# Antibody substitutions against a bacterial ribosomal subunit interface protein

The target was a bacterial ribosomal subunit interface protein: MQVQVNIDRSVQGGEKLTEFATSELETSLARFDGWVTRVEVHFTEETAAKGEDLRCAIEARPSGAQPVVVSHHASTAGEACVMAVKKLHKALDTRYSKAHDHKGADSIRHQDAGEPLDDVAEELTGEPLAK

The starting antibody Fv: VH: EVQLVQSGAEVKKPGESLNISCKASGYTFTYFHIAWVRQLPGKGLEWMGIIYPDLSVKRYSPSFQGQVTISADKSISTAYLQWRSLKASDSAVYYCARSVPSPLNLDLWGRGTLVTVSS VL: QSVLTQPPSVSGAPGQRVTISCAGSSSTVIFVFGVYWYQQLPGTAPKLLIYGNNKRASGVPDRFSGSKSGTSASLAITGLQAEDEADYYCQSLDVERFRTVVFGTGTKVTVL

Computed backbone of the complex, before any changes:
Amino acid sequence: MQVQVNIDRSVQGGEKLTEFATSELETSLARFDGWVTRVEVHFTEETAAKGEDLRCAIEARPSGAQPVVVSHHASTAGEACVMAVKKLHKALDTRYSKAHDHKGADSIRHQDAGEPLDDVAEELTGEPLAK
Amino acid sequence: EVQLVQSGAEVKKPGESLNISCKASGYTFTYFHIAWVRQLPGKGLEWMGIIYPDLSVKRYSPSFQGQVTISADKSISTAYLQWRSLKASDSAVYYCARSVPSPLNLDLWGRGTLVTVSS
Amino acid sequence: QSVLTQPPSVSGAPGQRVTISCAGSSSTVIFVFGVYWYQQLPGTAPKLLIYGNNKRASGVPDRFSGSKSGTSASLAITGLQAEDEADYYCQSLDVERFRTVVFGTGTKVTVL
């Protein structure tokens, strides 16, 4: 799986954040290796009402399917990344079941319902990330 | 009430195996992660590793990789820390802690399991 | 070995302010992943005090505050009270050691 990490100038971390994000994706998405060939990650700083100023957005490109786009806001880039990768894993699990095993359509129904997610409107749109 | 209940104190000899447990109650086990932390007598806290029960992912500190096994049984909301062969240097208090889906945010701790290994 | 250095001890009289520093050997770790603080009262398990650099955990009095400046982090206790006598640990992630979580060396707070 090829991982590209883009870090906005306002976000600190540079190469260390890139190393972390790449390793988190490779480890957490290992089961989708070979099917997901390309993943693009964007870190941006936004003014959020809850003080969650860091956003991690991830676009994954599974073979033969529409891109999957997810994002998460947090107070640190590391937390934003970990949560975005978990969202991506769930979305890819759903797509993988439909693409490889028709019985698997219900498996994602047991999704992680830990902390409520604020807004996940972009995670299943398939639209490319801005910039 | 939300809690982590750890198995009781253990007195063992070098070379013996051990499995200590951490049972979650009052919350949905698979929504969070479980970390293990060692505290040697009179020393600070050492992160040993973490399990993501929902993804079946485990990560170990390099110092503990190959020394212990971390596992979980989702059907009984329980995490485990296991040794194949104990050493005297394994004598410590072992804590389990719940992590919000992040390796860092340890917001709930067990009371610890004292392990004493002596010949 | 820990990469987060704390003073071994600090002390203050009741009502005073004390601060505990937390300095990493890798300056970028604290910037990216934030710093967390734990209190360990004698004979008890650690308890989360501060998460995400400066946010207090539920039930933590507002006399506890965390901050980050440059390559280091700090925990401040204002209005020091006898029950604040404990060990305090910072925590962050070490990217160079295969994404391991690292606790600081620990600081004993003594109330005079």

Every structure and outcome here was predicted by computation, and none was measured.

## H:Y52→P and H:L55→F

We begin in CDR-H2, where H:Y52 grazed the target's E24 and H:L55 rested against its H89. (H: and L: mark the antibody's heavy and light chains, each numbered sequentially; unprefixed residues belong to the target.) The mutant with proline and phenylalanine at these positions scored far below the starting design, which remained the parent, meaning the best design so far. No reliable pose emerged. Proline may have distorted the loop, or phenylalanine may have crowded it.

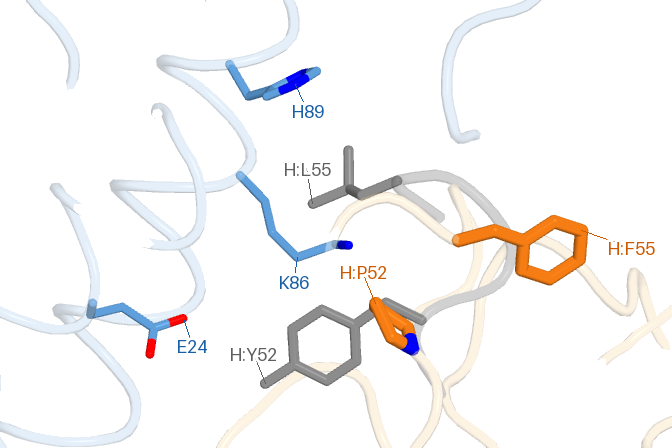
H:Y52→P and H:L55→F overlaid on the parent's pose near E24, K86 and H89, with old side chains gray, new ones orange and target residues blue. In every panel, a dashed line is a polar contact in that particular model; some don't hold up in repeat predictions, and the text doesn't count them.

## L:T28→N and L:F31→D

Over in CDR-L1, L:T28 lay against K16, while L:F31 only brushed Q12. With asparagine and aspartate in their places, the mutant scored above the parent and succeeded it.

L:N28 made no lasting contact, and L:D31 skimmed Q12 and G13. Elsewhere, H:S102 and L:F33 picked up E79, while L:E96 stopped packing against K16. Polar side chains may suit this rim of the interface, though neither substitution can take the credit alone.

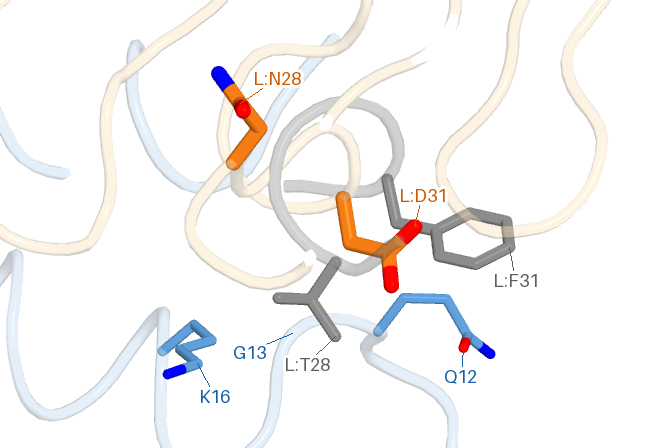
L:T28→N and L:F31→D beside the target's Q12, G13 and K16.

## L:D31→L

Next, that new aspartate, in light contact with Q12 and G13, became leucine. The result scored far below the parent and had no dependable pose. Perhaps the charge helped the loop settle, but the contacts do not explain so large a drop, and the starting design had docked with a nonpolar residue here.

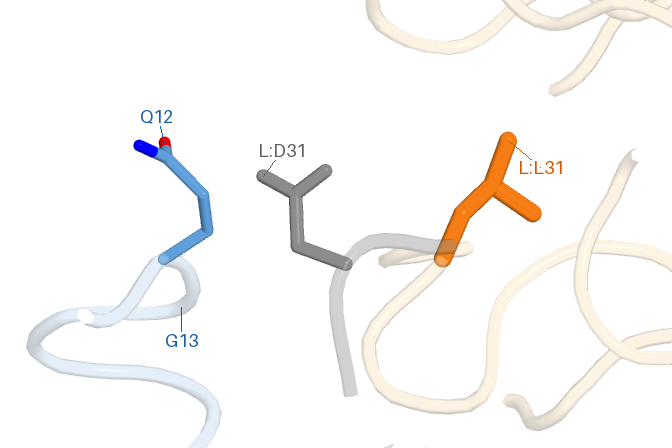
L:D31→L overlaid on the parent's pose, near Q12 and G13.

## H:L55→I, L:V95→F and L:R99→I

In the parent, H:L55 packed against K86 and H89. In CDR-L3, L:V95 touched K16 and L:R99 hydrogen-bonded to S23. Changing them to isoleucine, phenylalanine and isoleucine, respectively, gave a mutant that scored far above the parent, and all three substitutions were carried forward.

The pose shifted. L:F95 spread across K16, E19 and F20, L:I99 joined it on E19 and F20, and H:I55 kept H89. H:V57 also reached T27, and L:I30 reached K16. Lysine and glutamate have nonpolar stems, so together with F20 they offer a greasy patch. Covering it plausibly outweighed the lost hydrogen bond, although the individual contributions are unknown.

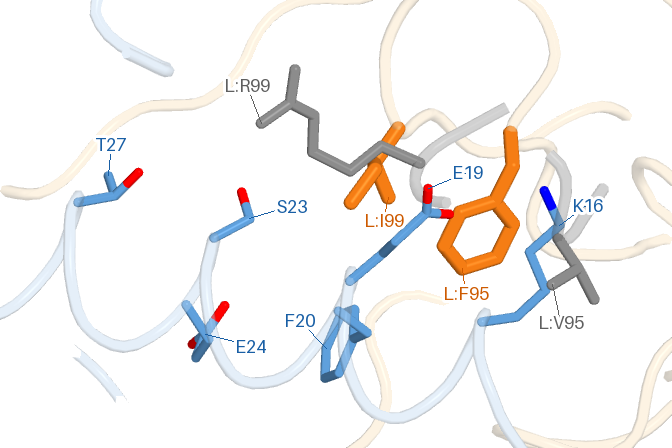
L:V95→F and L:R99→I with the target's K16, E19, F20, S23, E24 and T27.

## L:F33→H

Now consider L:F33, the CDR-L1 residue that lay across F20, G78, E79 and V82. Histidine here scored below the parent. In a shifted pose it kept F20 and G78 but lost E79 and V82, and L:I30 left K16. A smaller, more polar ring probably covered this surface less well.

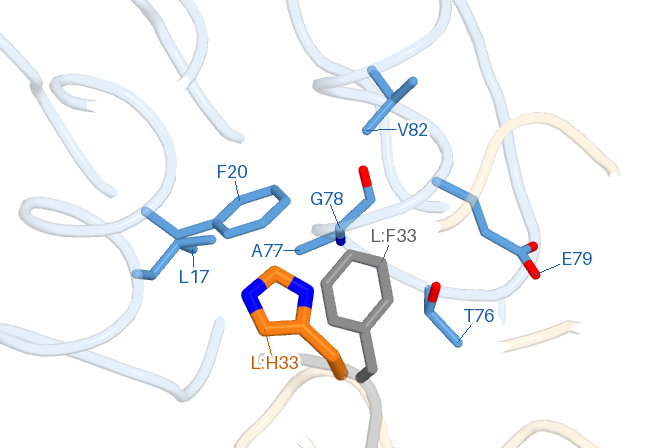
L:F33→H among L17, F20, T76, A77, G78, E79 and V82.

## L:V32→Y

Its neighbor L:V32 packed against K16, L17 and F20 and shared a backbone hydrogen bond with G78. The tyrosine mutant scored below the parent.

L:Y32 retained that packing, hydrogen-bonded to the K16 backbone and used its own backbone to bond with T76. However, the pose moved, and both the G78 bond and the contact between L:I30 and K16 disappeared. The ring may have been too bulky to seat the loop comfortably.

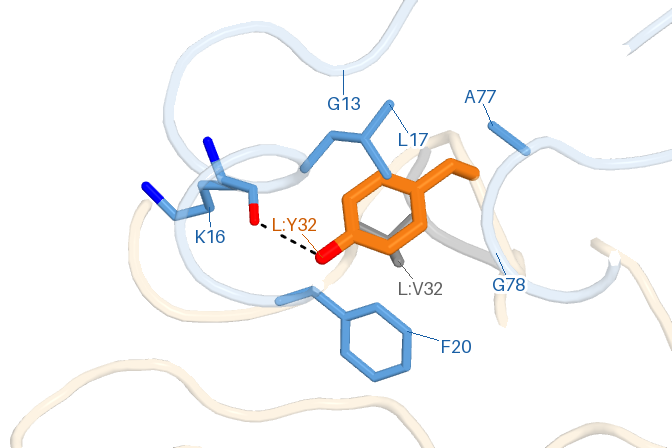
L:V32→Y with G13, K16, L17, F20, A77 and G78.

## H:Y52→Q, H:R59→S and L:L93→I

H:Y52 by now packed against E24 and hydrogen-bonded to it. H:R59 formed a salt bridge with the same glutamate and bonded to S23, while L:L93 touched F20. With glutamine, serine and isoleucine substituted in that order, the mutant scored far below the parent.

It could not be placed with confidence. Removing the tyrosine and arginine partners of E24 together is a likely cause, though L:I93 may also have contributed.

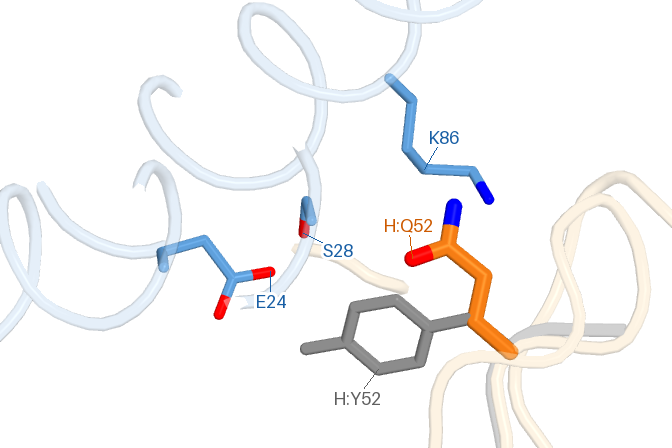
H:Y52→Q overlaid on the parent's pose, with E24, S28 and K86.

## L:F33→V

Back at L:F33, valine replaced the ring that spanned F20, G78, E79 and V82. This mutant scored far below the parent. Of those partners, only F20 remained. As the pose shifted, L:V29 took over K16 from L:I30, and L:D31 lost Q12. Valine is nonpolar, but it was apparently too short to bridge the two target helices.

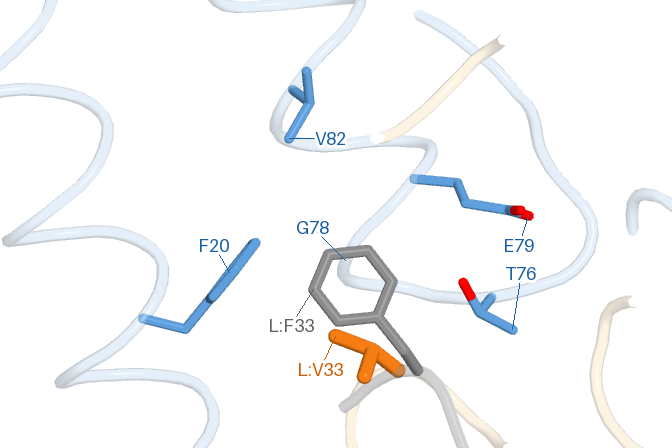
L:F33→V beside F20, T76, G78, E79 and V82.

## H:V100→A and L:F33→L

Here the same phenylalanine became leucine, while H:V100, a CDR-H3 residue with no persistent target contact, became alanine. The pair scored about level with the parent, which was kept.

L:L33 reached F20, G78 and E79, though not V82, suggesting that a long aliphatic side chain can do much of the ring's job. H:A100 stayed clear of the target. In the shifted pose, H:Y52 and H:I55 gained K86, H:D54 gained K90, and L:D31 lost Q12. A benefit from one substitution could have masked a cost from the other.

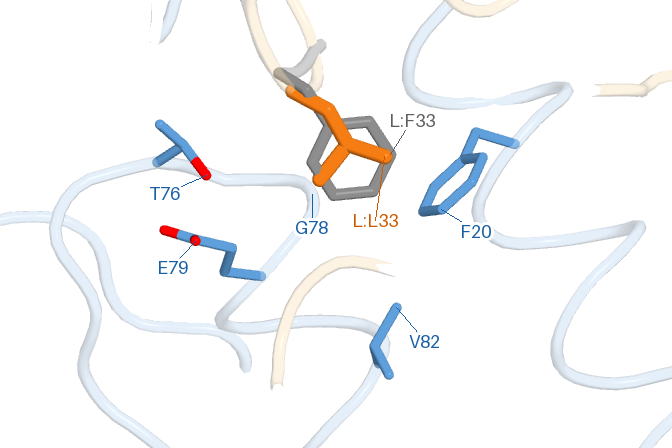
L:F33→L beside F20, T76, G78, E79 and V82.

## H:V100→G

Then H:V100, which had no steady partner on the target, was changed on its own to glycine. The mutant scored above the parent and became the new one.

Glycine made no stable contact either, but the pose moved, and the same CDR-H2 packing against K86 and K90 appeared as with alanine. In exchange, H:V57 left T27, L:D31 left Q12, and L:V32 lost its bond to G78. The effect seems indirect: a smaller residue may have let the heavy chain settle against those lysines.

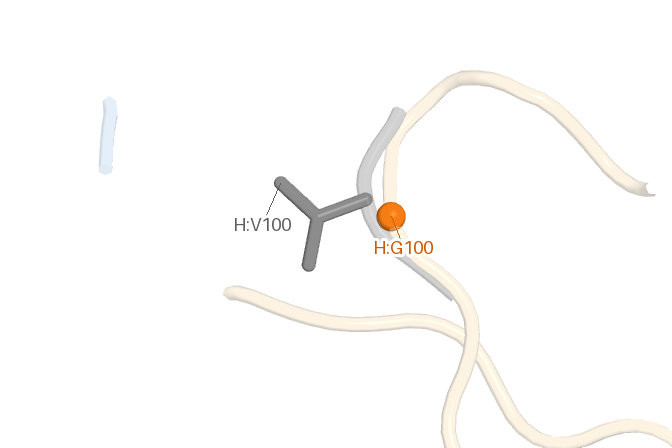
H:V100→G, with no target residue close enough to be drawn.

## H:I55→P and L:L93→V

H:I55 now nestled against K86, H89 and K90, and L:L93 still touched F20. Proline at the first position and valine at the second scored far below the parent.

H:P55 scarcely reached H89, and L:V93 lost steady contact altogether. The shifted pose restored the G78 bond to L:V32 but pulled H:Y52 away from E24 and K86. Both replacements probably lacked reach, and proline may also have reshaped CDR-H2.

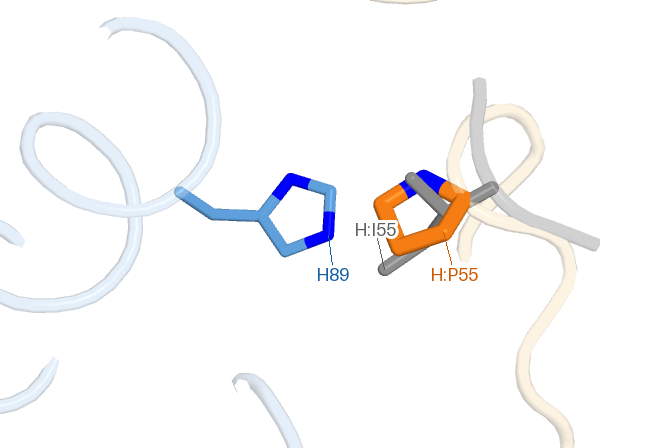
H:I55→P near H89, with the parent overlaid on the mutant's pose.

## L:F33→N and L:I99→Y

These substitutions altered two residues that shared F20: L:F33 also covered G78 and E79, and L:I99 also covered E19 and S23. The mutant scored far below the parent.

L:N33 held only G78. L:Y99 kept F20 and S23 and hydrogen-bonded to E24, but gave up E19. A short, polar residue at L:33 would fit the earlier losses there, although the tyrosine's share cannot be separated.

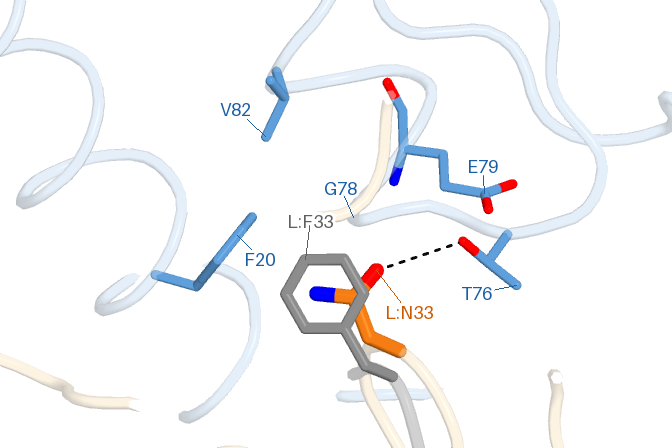
L:F33→N with F20, T76, G78, E79 and V82.

## H:P101→W

In CDR-H3, H:P101 sat against E79, V82 and M83. Tryptophan in its place scored far below the parent. The large ring kept E79 and M83 and reached H72, but lost V82, while the pose shift separated H:Y52 from K86. Proline's compact shape, and perhaps its stiffening of the loop, seemed better suited to this helix surface.

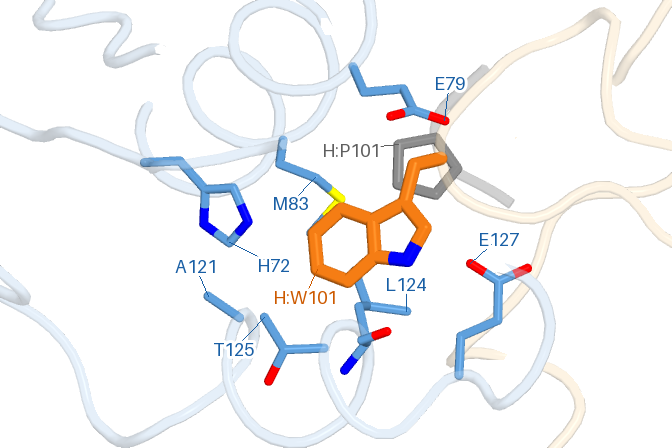
H:P101→W among H72, E79, M83, A121, L124, T125 and E127, with the parent overlaid on the mutant's pose.

## H:H33→R, L:I30→Y and L:F33→Y

H:H33, in CDR-H1, packed against K86 and hydrogen-bonded to it. L:I30 touched K16, and L:F33 covered F20, G78 and E79. With arginine at the heavy-chain position and tyrosine at the other two, the mutant scored far below the parent.

L:Y33 preserved the ring's contacts, but L:Y30 found no steady partner. The pose shifted, with H:R33 meeting L129 and H:Y31 engaging P128, L129 and A130 in the target's tail. Meanwhile H:Y52 lost E24 and H:D54 stopped packing against K90. Repulsion between arginine and K86 is one plausible, untested explanation.

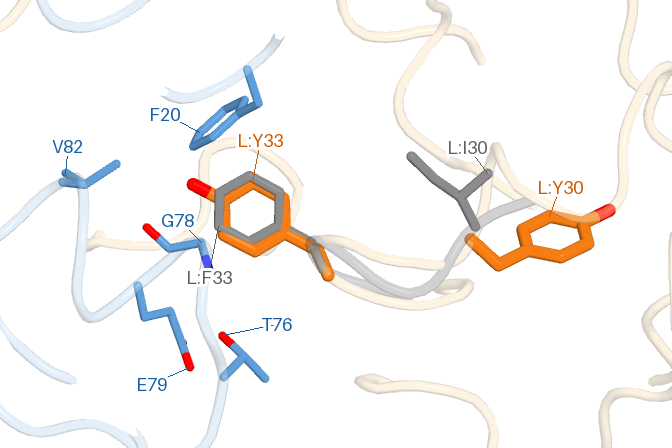
L:I30→Y and L:F33→Y with F20, T76, G78, E79 and V82, the parent overlaid on the mutant's pose.

## L:V32→I

L:V32, still against K16, L17 and F20, was lengthened to isoleucine. The mutant scored on a par with the parent and was not adopted. It kept that packing and regained the G78 backbone bond, while H:P101 lost V82. The site evidently had room for an extra carbon, without a clear benefit.

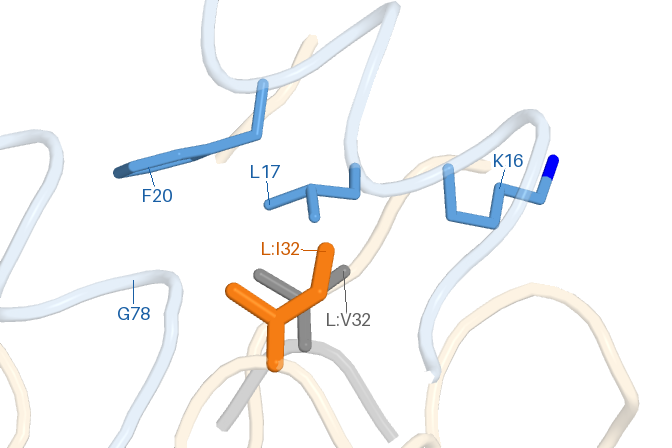
L:V32→I with K16, L17, F20 and G78.

## H:R59→L, L:D31→Y and L:F95→I

H:R59 paired with the charge of E24 and hydrogen-bonded to S23 and T27. L:D31 hardly met Q12, and L:F95 covered K16, E19 and F20. Their replacement by leucine, tyrosine and isoleucine, respectively, scored far below the parent.

H:L59 merely packed against T27, and L:I95 no longer reached F20. L:Y31 did gain packing on Q12, G13 and K16, with a hydrogen bond to the G13 backbone. L:V32 lost K16 but bonded to T76 and G78. These additions presumably could not offset the missing arginine network and aromatic packing.

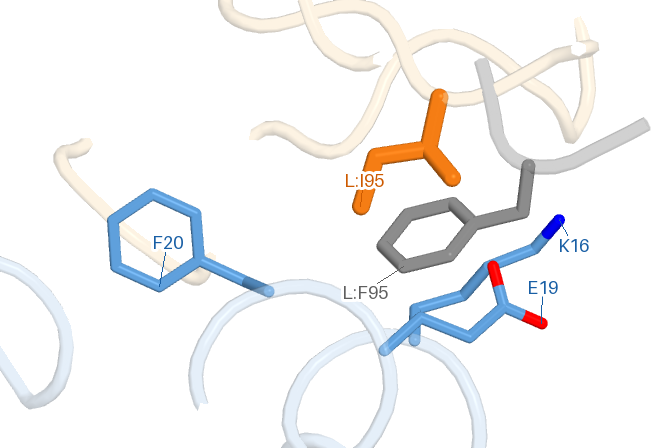
L:F95→I against K16, E19 and F20.

## The overall best design

The best design was the H:V100→G mutant, which also carried H:L55→I, L:T28→N, L:F31→D, L:V95→F and L:R99→I. It scored far above the starting design and had a confidently predicted interface.

Its sequence: VH: EVQLVQSGAEVKKPGESLNISCKASGYTFTYFHIAWVRQLPGKGLEWMGIIYPDISVKRYSPSFQGQVTISADKSISTAYLQWRSLKASDSAVYYCARSGPSPLNLDLWGRGTLVTVSS VL: QSVLTQPPSVSGAPGQRVTISCAGSSSNVIDVFGVYWYQQLPGTAPKLLIYGNNKRASGVPDRFSGSKSGTSASLAITGLQAEDEADYYCQSLDFERFITVVFGTGTKVTVL

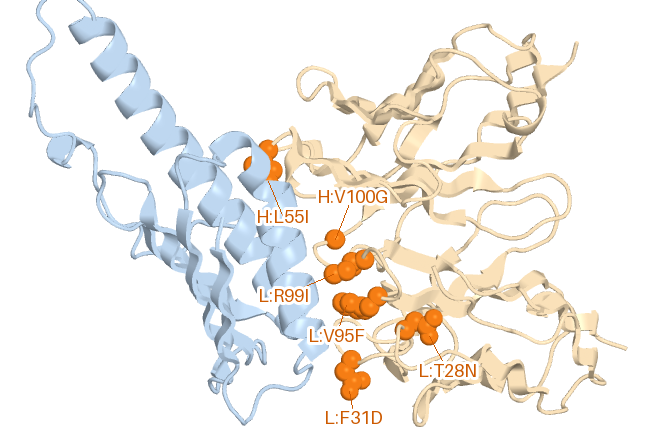
The final complex, with the target pale blue, the antibody pale orange and side chains that differ from the start shown as orange spheres.

## What this target wants from a binder

The predictions favored a nonpolar light-chain cluster around F20, made of L:V32, L:F33, L:L93, L:F95 and L:I99, with L:I30 beside it on K16. L:33 called for a long hydrophobic side chain reaching G78 and E79. L:32 accepted valine or isoleucine, and the rim position L:31 did best with aspartate.

On the heavy chain, the modelled interface favored polar and charged partners: H:Y52 and H:R59 for E24, H:H33 for K86, and H:D54 for K86 and K90. H:I55 supplied nonpolar packing against those lysines and H89. CDR-H3 did best with compact residues, glycine at H:100 and proline at H:101. Many of these preferences rested on combined substitutions and remain tentative.

The predictions argued against short or polar residues at L:33, leucine at L:31, and bulky rings at L:32 or H:101. Less certainly, they disfavored prolines at H:52 or H:55, arginine facing K86, and giving up the partners of E24 for new contacts at the edge.